# Fitting a Minibinder to a Universal Stress Protein

The binder covers a long, varied surface on a universal stress protein from Oscillatoriales. At one end, a target helix offers leucines and aromatic rings among polar side chains. A strand and loop cross the middle, and an arginine-bearing helix lies beyond. Against this, the 89-residue minibinder lays two helices.

The target sequence: MFEKILVAIDLSPVSEIVFEKALSMAKLCQAKLMILHVLSSDEQGSAIVEGITGLSYYEMVELETLKSYQKRWQEYVQKGLETLKIYSQQGIDSGVIAEYSQLSGKPGRQICQAAREWNADLIIMGRRGYSGLSELILGSVSNYALHHADCSVLIVQLPQKTP

The starting binder: SPRDEGLSPGEKLEDRIKAALMLALLILRDLAQKIFDGLNEILDKMLDKAKKEGNEAAKKATEAGQKAVNKAHEAISAPIEKGLKPLQN

Here is the predicted structure of the unmutated complex.
Amino acid sequence: MFEKILVAIDLSPVSEIVFEKALSMAKLCQAKLMILHVLSSDEQGSAIVEGITGLSYYEMVELETLKSYQKRWQEYVQKGLETLKIYSQQGIDSGVIAEYSQLSGKPGRQICQAAREWNADLIIMGRRGYSGLSELILGSVSNYALHHADCSVLIVQLPQKTP
Amino acid sequence: SPRDEGLSPGEKLEDRIKAALMLALLILRDLAQKIFDGLNEILDKMLDKAKKEGNEAAKKATEAGQKAVNKAHEAISAPIEKGLKPLQN
């Protein structure tokens, strides 16, 4: 049976289903649960940060634009932490030893490294990452995890939409 | 507080200094992220090679390297975020 399960979530609606599957598995296995959120500019979709790195460094932007950008980034960080706390509490309420962590970087790499460092024996994640184009195509994050994880990976797939 | 309107010349200069410093810190944060992502990509390739060759010593050394790179990234990121805090307000 699995003993240490790492579930990777993002802030999309699909993460609720991914977490529910992970919690169910942790209950069945009596496993410890690690709930991971990786902060990513792709998920935030902040054009201002990418725009700043694309601007000439001698073109100064207004202070209020920078404050607005940083405020939105901080709101994203806080929303992620709040989501992790909610999921952690649901795990605890279900009798599962649950921890959470928030990291930044490339999600696939960070998921695999966190699983390795925590000695996870199962990674649970969604089929598509922060953006998905087709229900039949693995996202870049899940594809990376399947190729680089040192442990088992369970890909949670949403039910097919009716036409 | 009212911004840009009703500010004295010294207060307008202070806002421009804050903007320059804030921009520099945001650029440094993004640059640090890019550098550490690149280092981790190199270490991923080294780890894959060590696993493919069955070289357990190289695998352990590379994993220790990845941990050290992540710690260095955290150590650099913390003062950047600390510097941004007073500038946001």
């Amino acid at each position: 049976m699995f003993e240490k399960i790492l579930v990777a979530i993002d802030l999309s609606p699909v993460s609720e289903i991914v977490f529910e599957k992970a919690l169910s598995m942790a209950k069945l296995c009596q496993a410890k649960l690690m709930i991971l959120h990786v902060l990513s500019s792709d998920e935030q979709g902040s054009a201002i940060v990418e725009g700043i790195t694309g601007l000439s460094y001698y073109e100064m932007v207004e202070l209020e634009t920078l404050k607005s950008y940083q405020k939105r980034w901080q709101e994203y960080v806080q929303k992620g932490l709040e989501t992790l706390k909610i999921y952690s509490q649901q795990g605890i309420d279900s009798g599962v030893i649950a921890e959470y962590s928030q990291l930044s970087g490339k999600p696939g790499r960070q998921i695999c490294q966190a699983a390795r460092e925590w000695n996870a024996d199962l990674i649970i994640m969604g089929r598509r990452g922060y953006s998905g184009l087709s229900e039949l195509i693995l996202g870049s994050v899940s594809n990376y995890a399947l190729h680089h994880a040192d442990c088992s990976v369970l890909i949670v797939q949403l039910p097919q939409k009716t036409p | 507080s009212p911004r840009d309107e009703g500010l004295s010349p010294g207060e307008k200069l202070e806002d421009r200094i804050k903007a320059a410093l804030m921009l520099a810190l945001l650029i440094l944060r993004d640059l640090a992220q890019k550098i550490f992502d690149g280092l981790n990509e190199i270490l991923d390739k080294m780890l894959d090679k060590a696993k493919k060759e069955g070289n357990e010593a190289a695998k352990k050394a590379t994993e220790a390297g990845q941990k050290a790179v992540n710690k260095a990234h955290e150590a650099i990121s913390a003062p950047i975020e600390k510097g941004l805090k007073p500038l946001q307000n």

Every structure and every effect on binding here comes from computation, and none has been measured. Each design is made from, and compared with, the best so far, which we call the incumbent.

## 1. F36Q

The binder's Phe36, in its first helix, has no steady partner on the target. What does F36Q do?

The design is predicted to bind more tightly and becomes the incumbent. Gln36 hydrogen-bonds to the backbone of the target's Ser104, and the binder's Asn70 gains a hydrogen bond to target Gln110. An amide probably suits this spot because it can pair with a polar backbone, as a phenyl ring cannot.

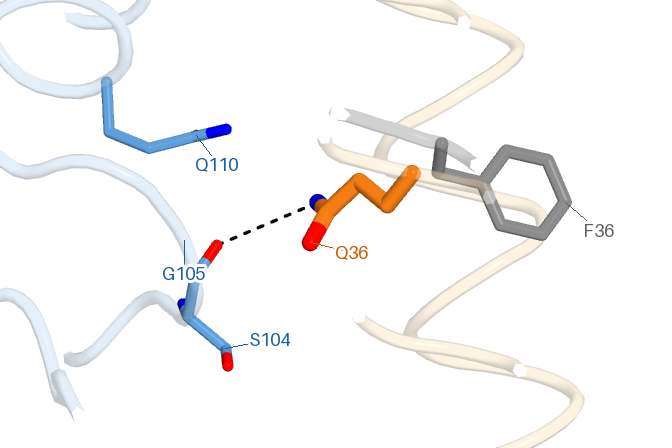
F36Q beside the target's Ser104, Gly105 and Gln110, with the old side chain gray, the new one orange and target residues blue. Throughout, dashed lines are the polar contacts of just the one model drawn; the discussion ignores those that don't recur across predictions.

## 2. D37E and K67G

Asp37, in the binder's first helix, rests against target Lys106, while Lys67, in its second, rests against target Glu117. How do D37E and K67G fare together?

Predicted binding is weaker, so neither is kept. Glu37 still meets Lys106, but Gly67 only grazes the target's Gln113 and Glu117, and a salt bridge from binder Lys34 to target Glu50 disappears. Glycine may cost both packing and helix stability, though either change could be responsible.

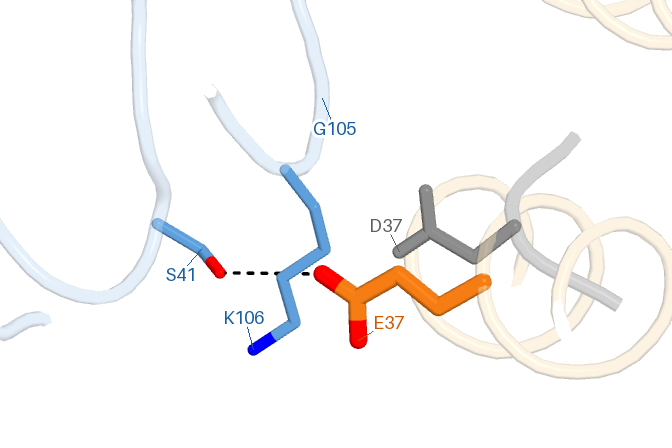
D37E with the target's Ser41, Gly105 and Lys106.

## 3. Q33H

In the binder's first helix, Gln33 hydrogen-bonds to target Ser104. Can Q33H do the same job with a ring?

This design is predicted to bind more weakly and is set aside. His33 hardly reaches Ser104, although the binder's His73 picks up a hydrogen bond to it. Glutamine's flexibility may place a polar group where the stiffer histidine cannot.

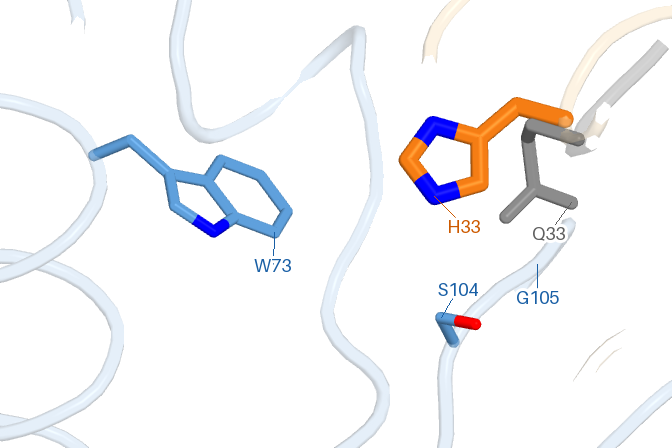
Q33H near the target's Trp73, Ser104 and Gly105.

## 4. L87K

Leu87, late in the binder's second helix, just brushes the target's Lys67. What follows from L87K?

Weaker binding is predicted, and the leucine stays. Lys87 finds no lasting partner. The binder gains a hydrogen bond to target Glu62 but loses links to the target's Glu50, Gln70 and Gln110. A positive charge near a target lysine may be unwelcome, though the local contacts leave those scattered losses unexplained.

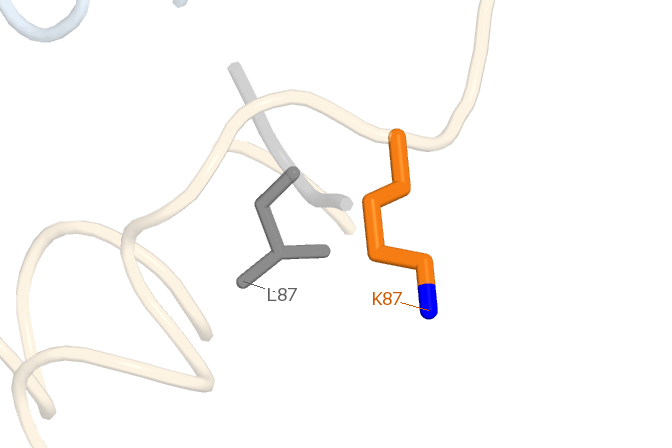
L87K, with the old binder laid onto the new pose and no target residue close enough to draw.

## 5. R3G

Arg3, in the binder's opening loop, forms a salt bridge with target Glu64 but also lies near the target's positive Lys67. Which way does R3G tip the balance?

Neither way: the design is predicted to bind about as tightly, and the incumbent stands. Gly3 makes no steady contact, so perhaps the lost attraction and the relieved repulsion cancel.

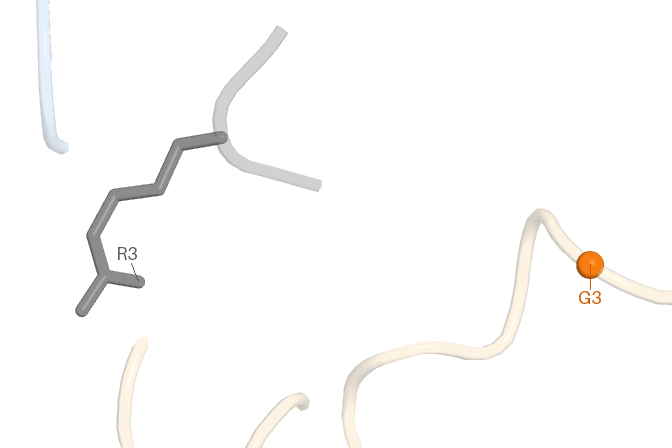
R3G, with the old binder overlaid on the new pose and no target residue near enough to show.

## 6. E63M and S77A

In the binder's second helix, Glu63 sits near the target's similarly charged Asp150, and Ser77 has no regular partner. What should we expect from E63M with S77A?

Predicted binding is essentially unchanged, and neither is adopted. Met63 lies against target Arg116, while Ala77 remains out of contact. Removing a repulsion ought to help, but losses such as the bridge from binder Lys34 to target Glu50 may offset it.

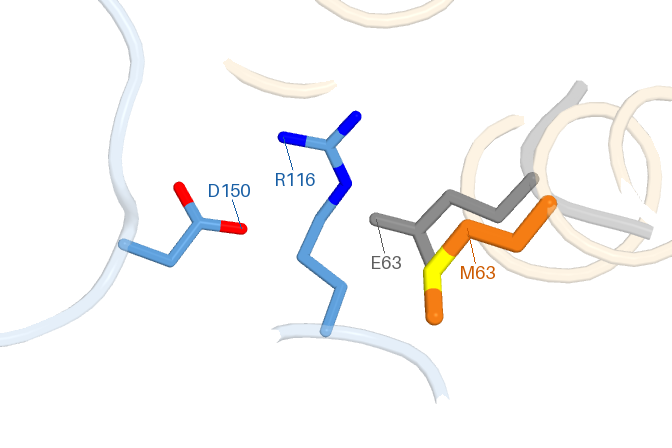
E63M with the target's Arg116 and Asp150.

## 7. I27A and N40S

Along the binder's first helix, Ile27 skims target Val49 and Asn40 leans on target Arg109. Does trimming both, with I27A and N40S, matter?

The design is expected to bind much like the incumbent, which stays. Ala27 falls out of contact, and Ser40 only brushes the target's Arg109 and Gln110. Apparently neither original side chain contributes much here.

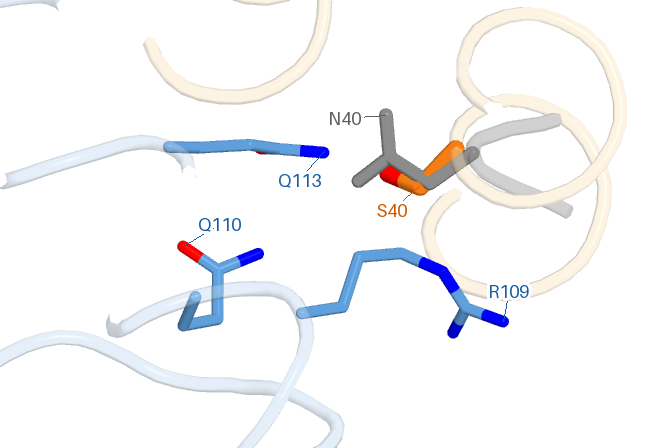
N40S beside the target's Arg109, Gln110 and Gln113.

## 8. D37T

The binder's Asp37 lies against target Lys106. What happens when D37T replaces the acid with a neutral, branched side chain?

The binder is predicted to hold more weakly, so aspartate remains. Thr37 still touches Lys106 but cannot complement its charge, a plausible cause. The bridge from binder Lys34 to target Glu50 also goes, though designs 6 and 7 lose it without a net penalty.

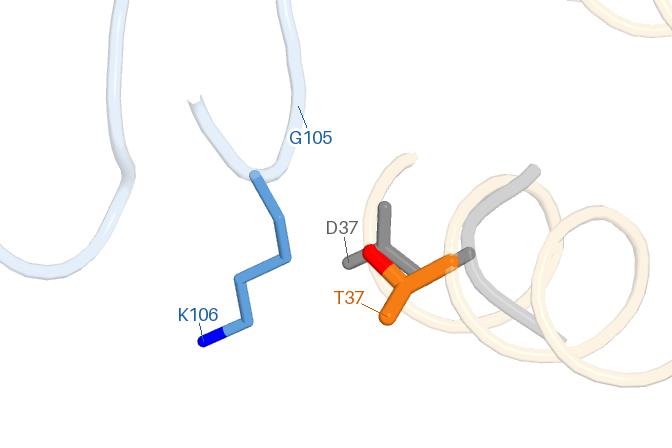
D37T next to the target's Gly105 and Lys106.

## 9. L26R and Q88R

Leu26, in the binder's first helix, nestles against the target's Leu66 and Tyr69. Gln88, in its second, meets target Gln70. How does this surface receive L26R and Q88R?

The design is predicted to bind far more weakly and is dropped. Its placement on the target is too uncertain for contacts to be read. Forcing a charge into the hydrophobic patch around Leu26 is a likely cause, but Arg88 could also be repelled by nearby target lysines.

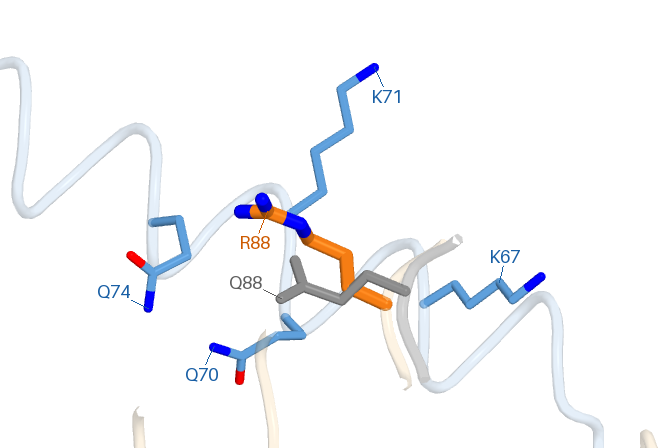
Q88R with the target's Lys67, Gln70, Lys71 and Gln74.

## 10. D30L

Asp30, in the binder's first helix, lightly touches the target's Val49 and Glu50. What does the hydrophobic change D30L bring?

Predicted affinity stays about level, and the incumbent holds. Leu30 settles against the target's Ser46 and Val49, while binder Arg29 gains a salt bridge to target Asp42 and a hydrogen bond to target Tyr69. Binder Lys34 loses its bridge. New contacts evidently need not add up to a gain.

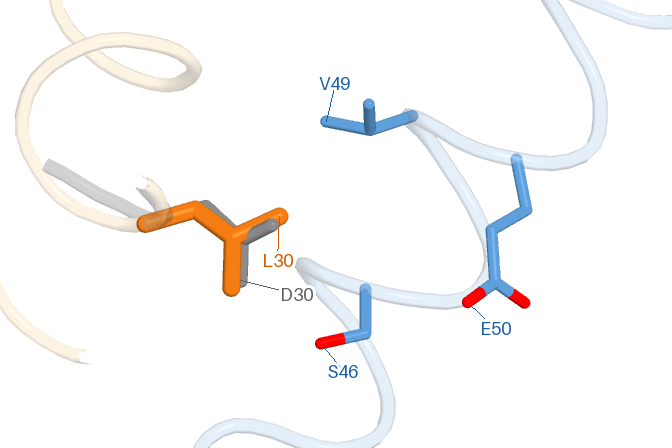
D30L near the target's Ser46, Val49 and Glu50.

## 11. R3A and D15R

The binder's Arg3 pairs with target Glu64 close to target Lys67, and its Asp15, in the first helix, rests on target Leu63. What if R3A and D15R relocate the arginine?

Tighter binding is predicted, and both changes join F36Q in the incumbent. Arg15 keeps the Leu63 contact and takes over the salt bridge to Glu64, which Ala3 scarcely touches. A helix may present the charge more steadily than a loop, although this design alone cannot divide the credit.

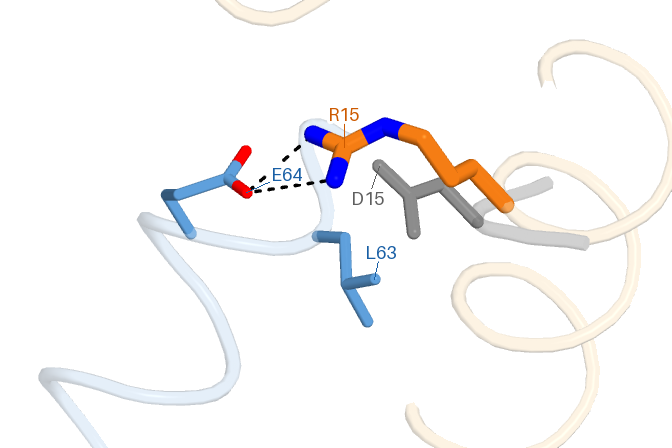
D15R with the target's Leu63 and Glu64.

## 12. R15A

The binder's Arg15 now engages the target's Leu63 and Glu64. What does shortening it with R15A do?

The design is predicted to bind more weakly, so arginine is retained. Ala15 has no salt bridge and only glances off Leu63. Because this change stands alone, it supports the inference that arginine's reach and charge matter here.

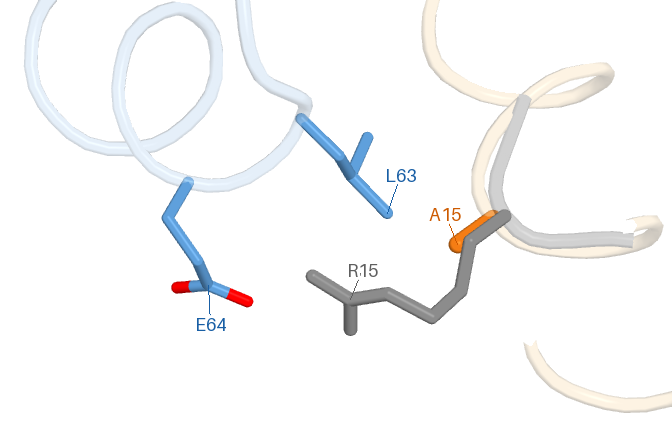
R15A beside the target's Leu63 and Glu64.

## 13. D30M and D48L

In the present incumbent, Asp30 hydrogen-bonds to the backbone of the target's Ile48 and Val49. The binder's Asp48, farther along the first helix, grazes target His148. How do D30M and D48L compare?

There is little difference in predicted binding, and both aspartates stay. Met30 lies against target Ile48, Leu48 makes no steady contact, and the binder's Gln33 and Asp37 reach target Ser41. The new contacts may simply repay the lost backbone bonds.

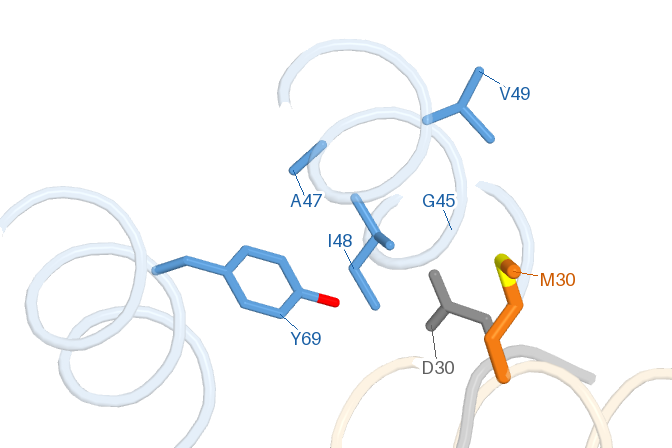
D30M among the target's Gly45, Ala47, Ile48, Val49 and Tyr69.

## 14. Q36T and L84S

The binder's Gln36 now sits lightly against the target's Ser104, Gly105 and Gln110, while Leu84, in its second helix, presses on target Gln70. Where do Q36T and L84S lead?

The pair is predicted to bind much more weakly and is discarded. Thr36 loses touch with the target, although Ser84 keeps its Gln70 contact and adds a hydrogen bond. Binder Asn70 also loses its bond to Gln110. Threonine may be too short, and both new residues favor helices less, so the blame could be shared.

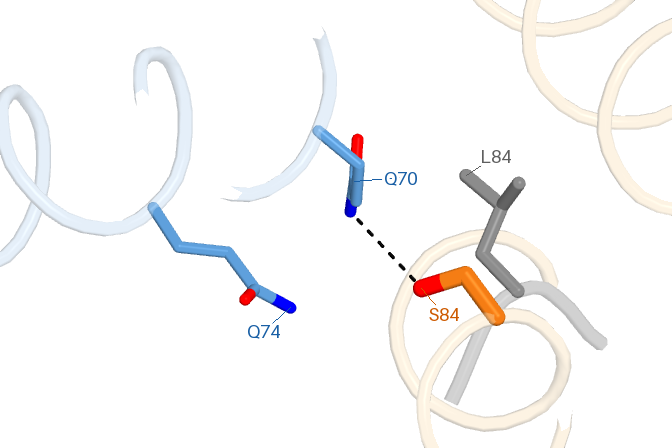
L84S with the target's Gln70 and Gln74.

## 15. K85N

Lys85, in the binder's second helix, has no stable contact with the target. Does K85N make a difference?

Modelled binding is about the same, so the change is not carried forward. Asn85 does hydrogen-bond to target Gln74, but such a bond may be worth little more than the bonds to water it replaces.

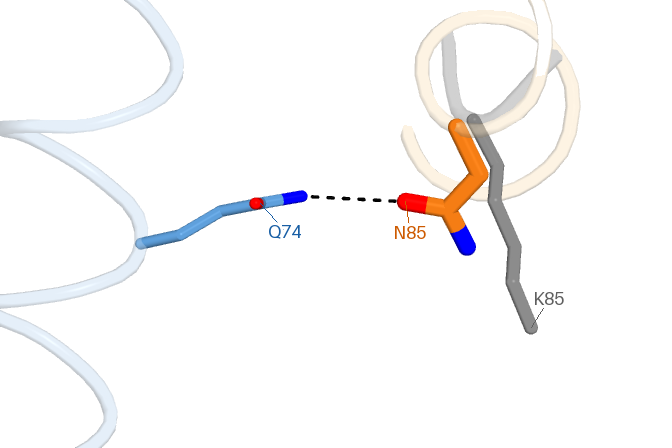
K85N and the target's Gln74.

## 16. E63M and Q88M

The binder's Glu63 rests on target Arg116 near the negative Asp150, and its Gln88 rests on target Gln70. What comes of E63M with Q88M?

This design is predicted to bind more tightly and takes over as incumbent. Met63 keeps the Arg116 contact without the repulsion, and Met88 spreads across the target's Lys67, Gln70 and Lys71, probably using their hydrocarbon stems. Binder Asp30 gives up its backbone bonds. The level result of design 6 points toward Met88, but neither methionine is tested alone.

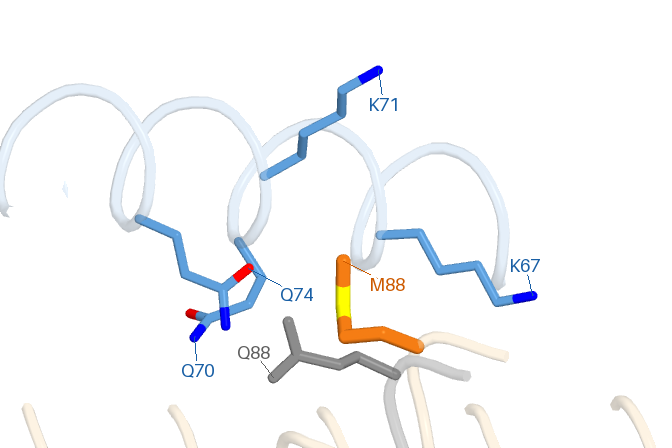
Q88M beside the target's Lys67, Gln70, Lys71 and Gln74.

## 17. E81Y

From the binder's second helix, Glu81 hydrogen-bonds to target Gln70. How does an aromatic ring, introduced by E81Y, fare here?

Binding is predicted to weaken, and glutamate stays. Tyr81 bonds to target Trp73 instead, and binder Leu84 loses its contact with Gln70. The bulky ring may disturb the fit around that glutamine, outweighing new packing along the binder's first helix.

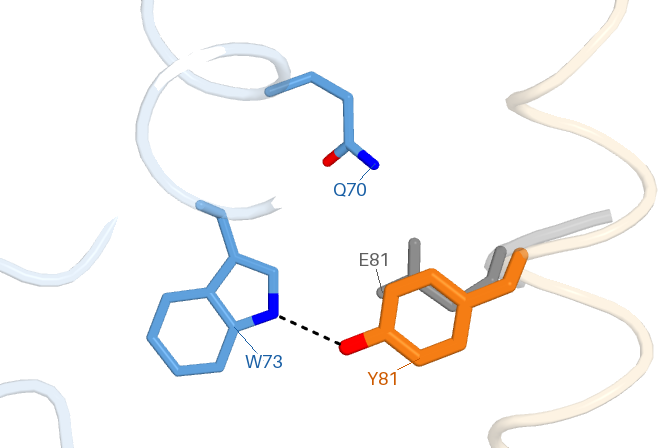
E81Y with the target's Gln70 and Trp73.

## 18. N40Q and D44Q

In the binder's first helix, Asn40 skims the target's Arg109, Gln110 and Gln113. Its neighbor Asp44 forms salt bridges with target Arg109 and Arg116 and hydrogen-bonds to target Tyr144. What is the net effect of N40Q and D44Q?

The design is predicted to bind about equally well, leaving the incumbent in place. Gln40 hydrogen-bonds to Gln113, while Gln44 bonds to Arg116 and touches target His148. These neutral contacts may compensate for the lost salt bridges.

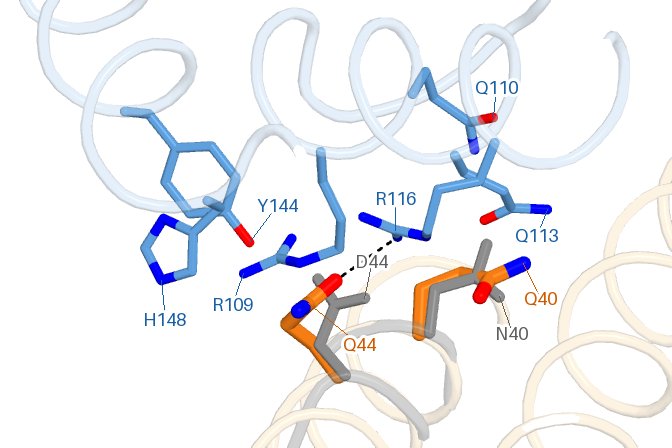
D44Q and N40Q among the target's Arg109, Gln110, Gln113, Arg116, Tyr144 and His148.

## What this target wants

The best overall is design 16, which carries R3A, D15R, F36Q, E63M and Q88M. It is predicted to bind far more tightly than the start, with a confidently modelled interface.

Its sequence: SPADEGLSPGEKLERRIKAALMLALLILRDLAQKIQDGLNEILDKMLDKAKKEGNEAAKKATMAGQKAVNKAHEAISAPIEKGLKPLMN

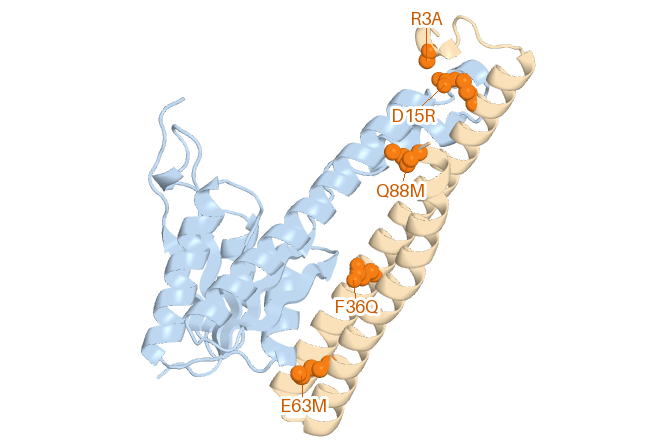
The whole final complex, with the target pale blue, the binder pale orange and the side chains that differ from the start as orange spheres.

The predictions favor a hydrophobic binder face, made of Ala19, Met22, Leu23 and Leu26, over the target's Leu63, Leu66 and Tyr69, with an arginine at binder position 15 reaching target Glu64. Across the middle, they favor glutamines at binder positions 33 and 36 for target Ser104, and aspartate at 37 beside target Lys106.

Around the target's Gln70, the preferred binder residues are Glu81, Leu84 and Met88. At the opposite end, binder Met63 lies on target Arg116 and binder Asp44 pairs with the target's arginines, though glutamines at 40 and 44 together serve about as well.

The predictions discourage lysine at binder position 87, tyrosine at 81, arginines at 26 and 88 together, and the pairs Q36T with L84S and D37E with K67G. They give no automatic reward for an extra contact, so weigh each one against what it displaces.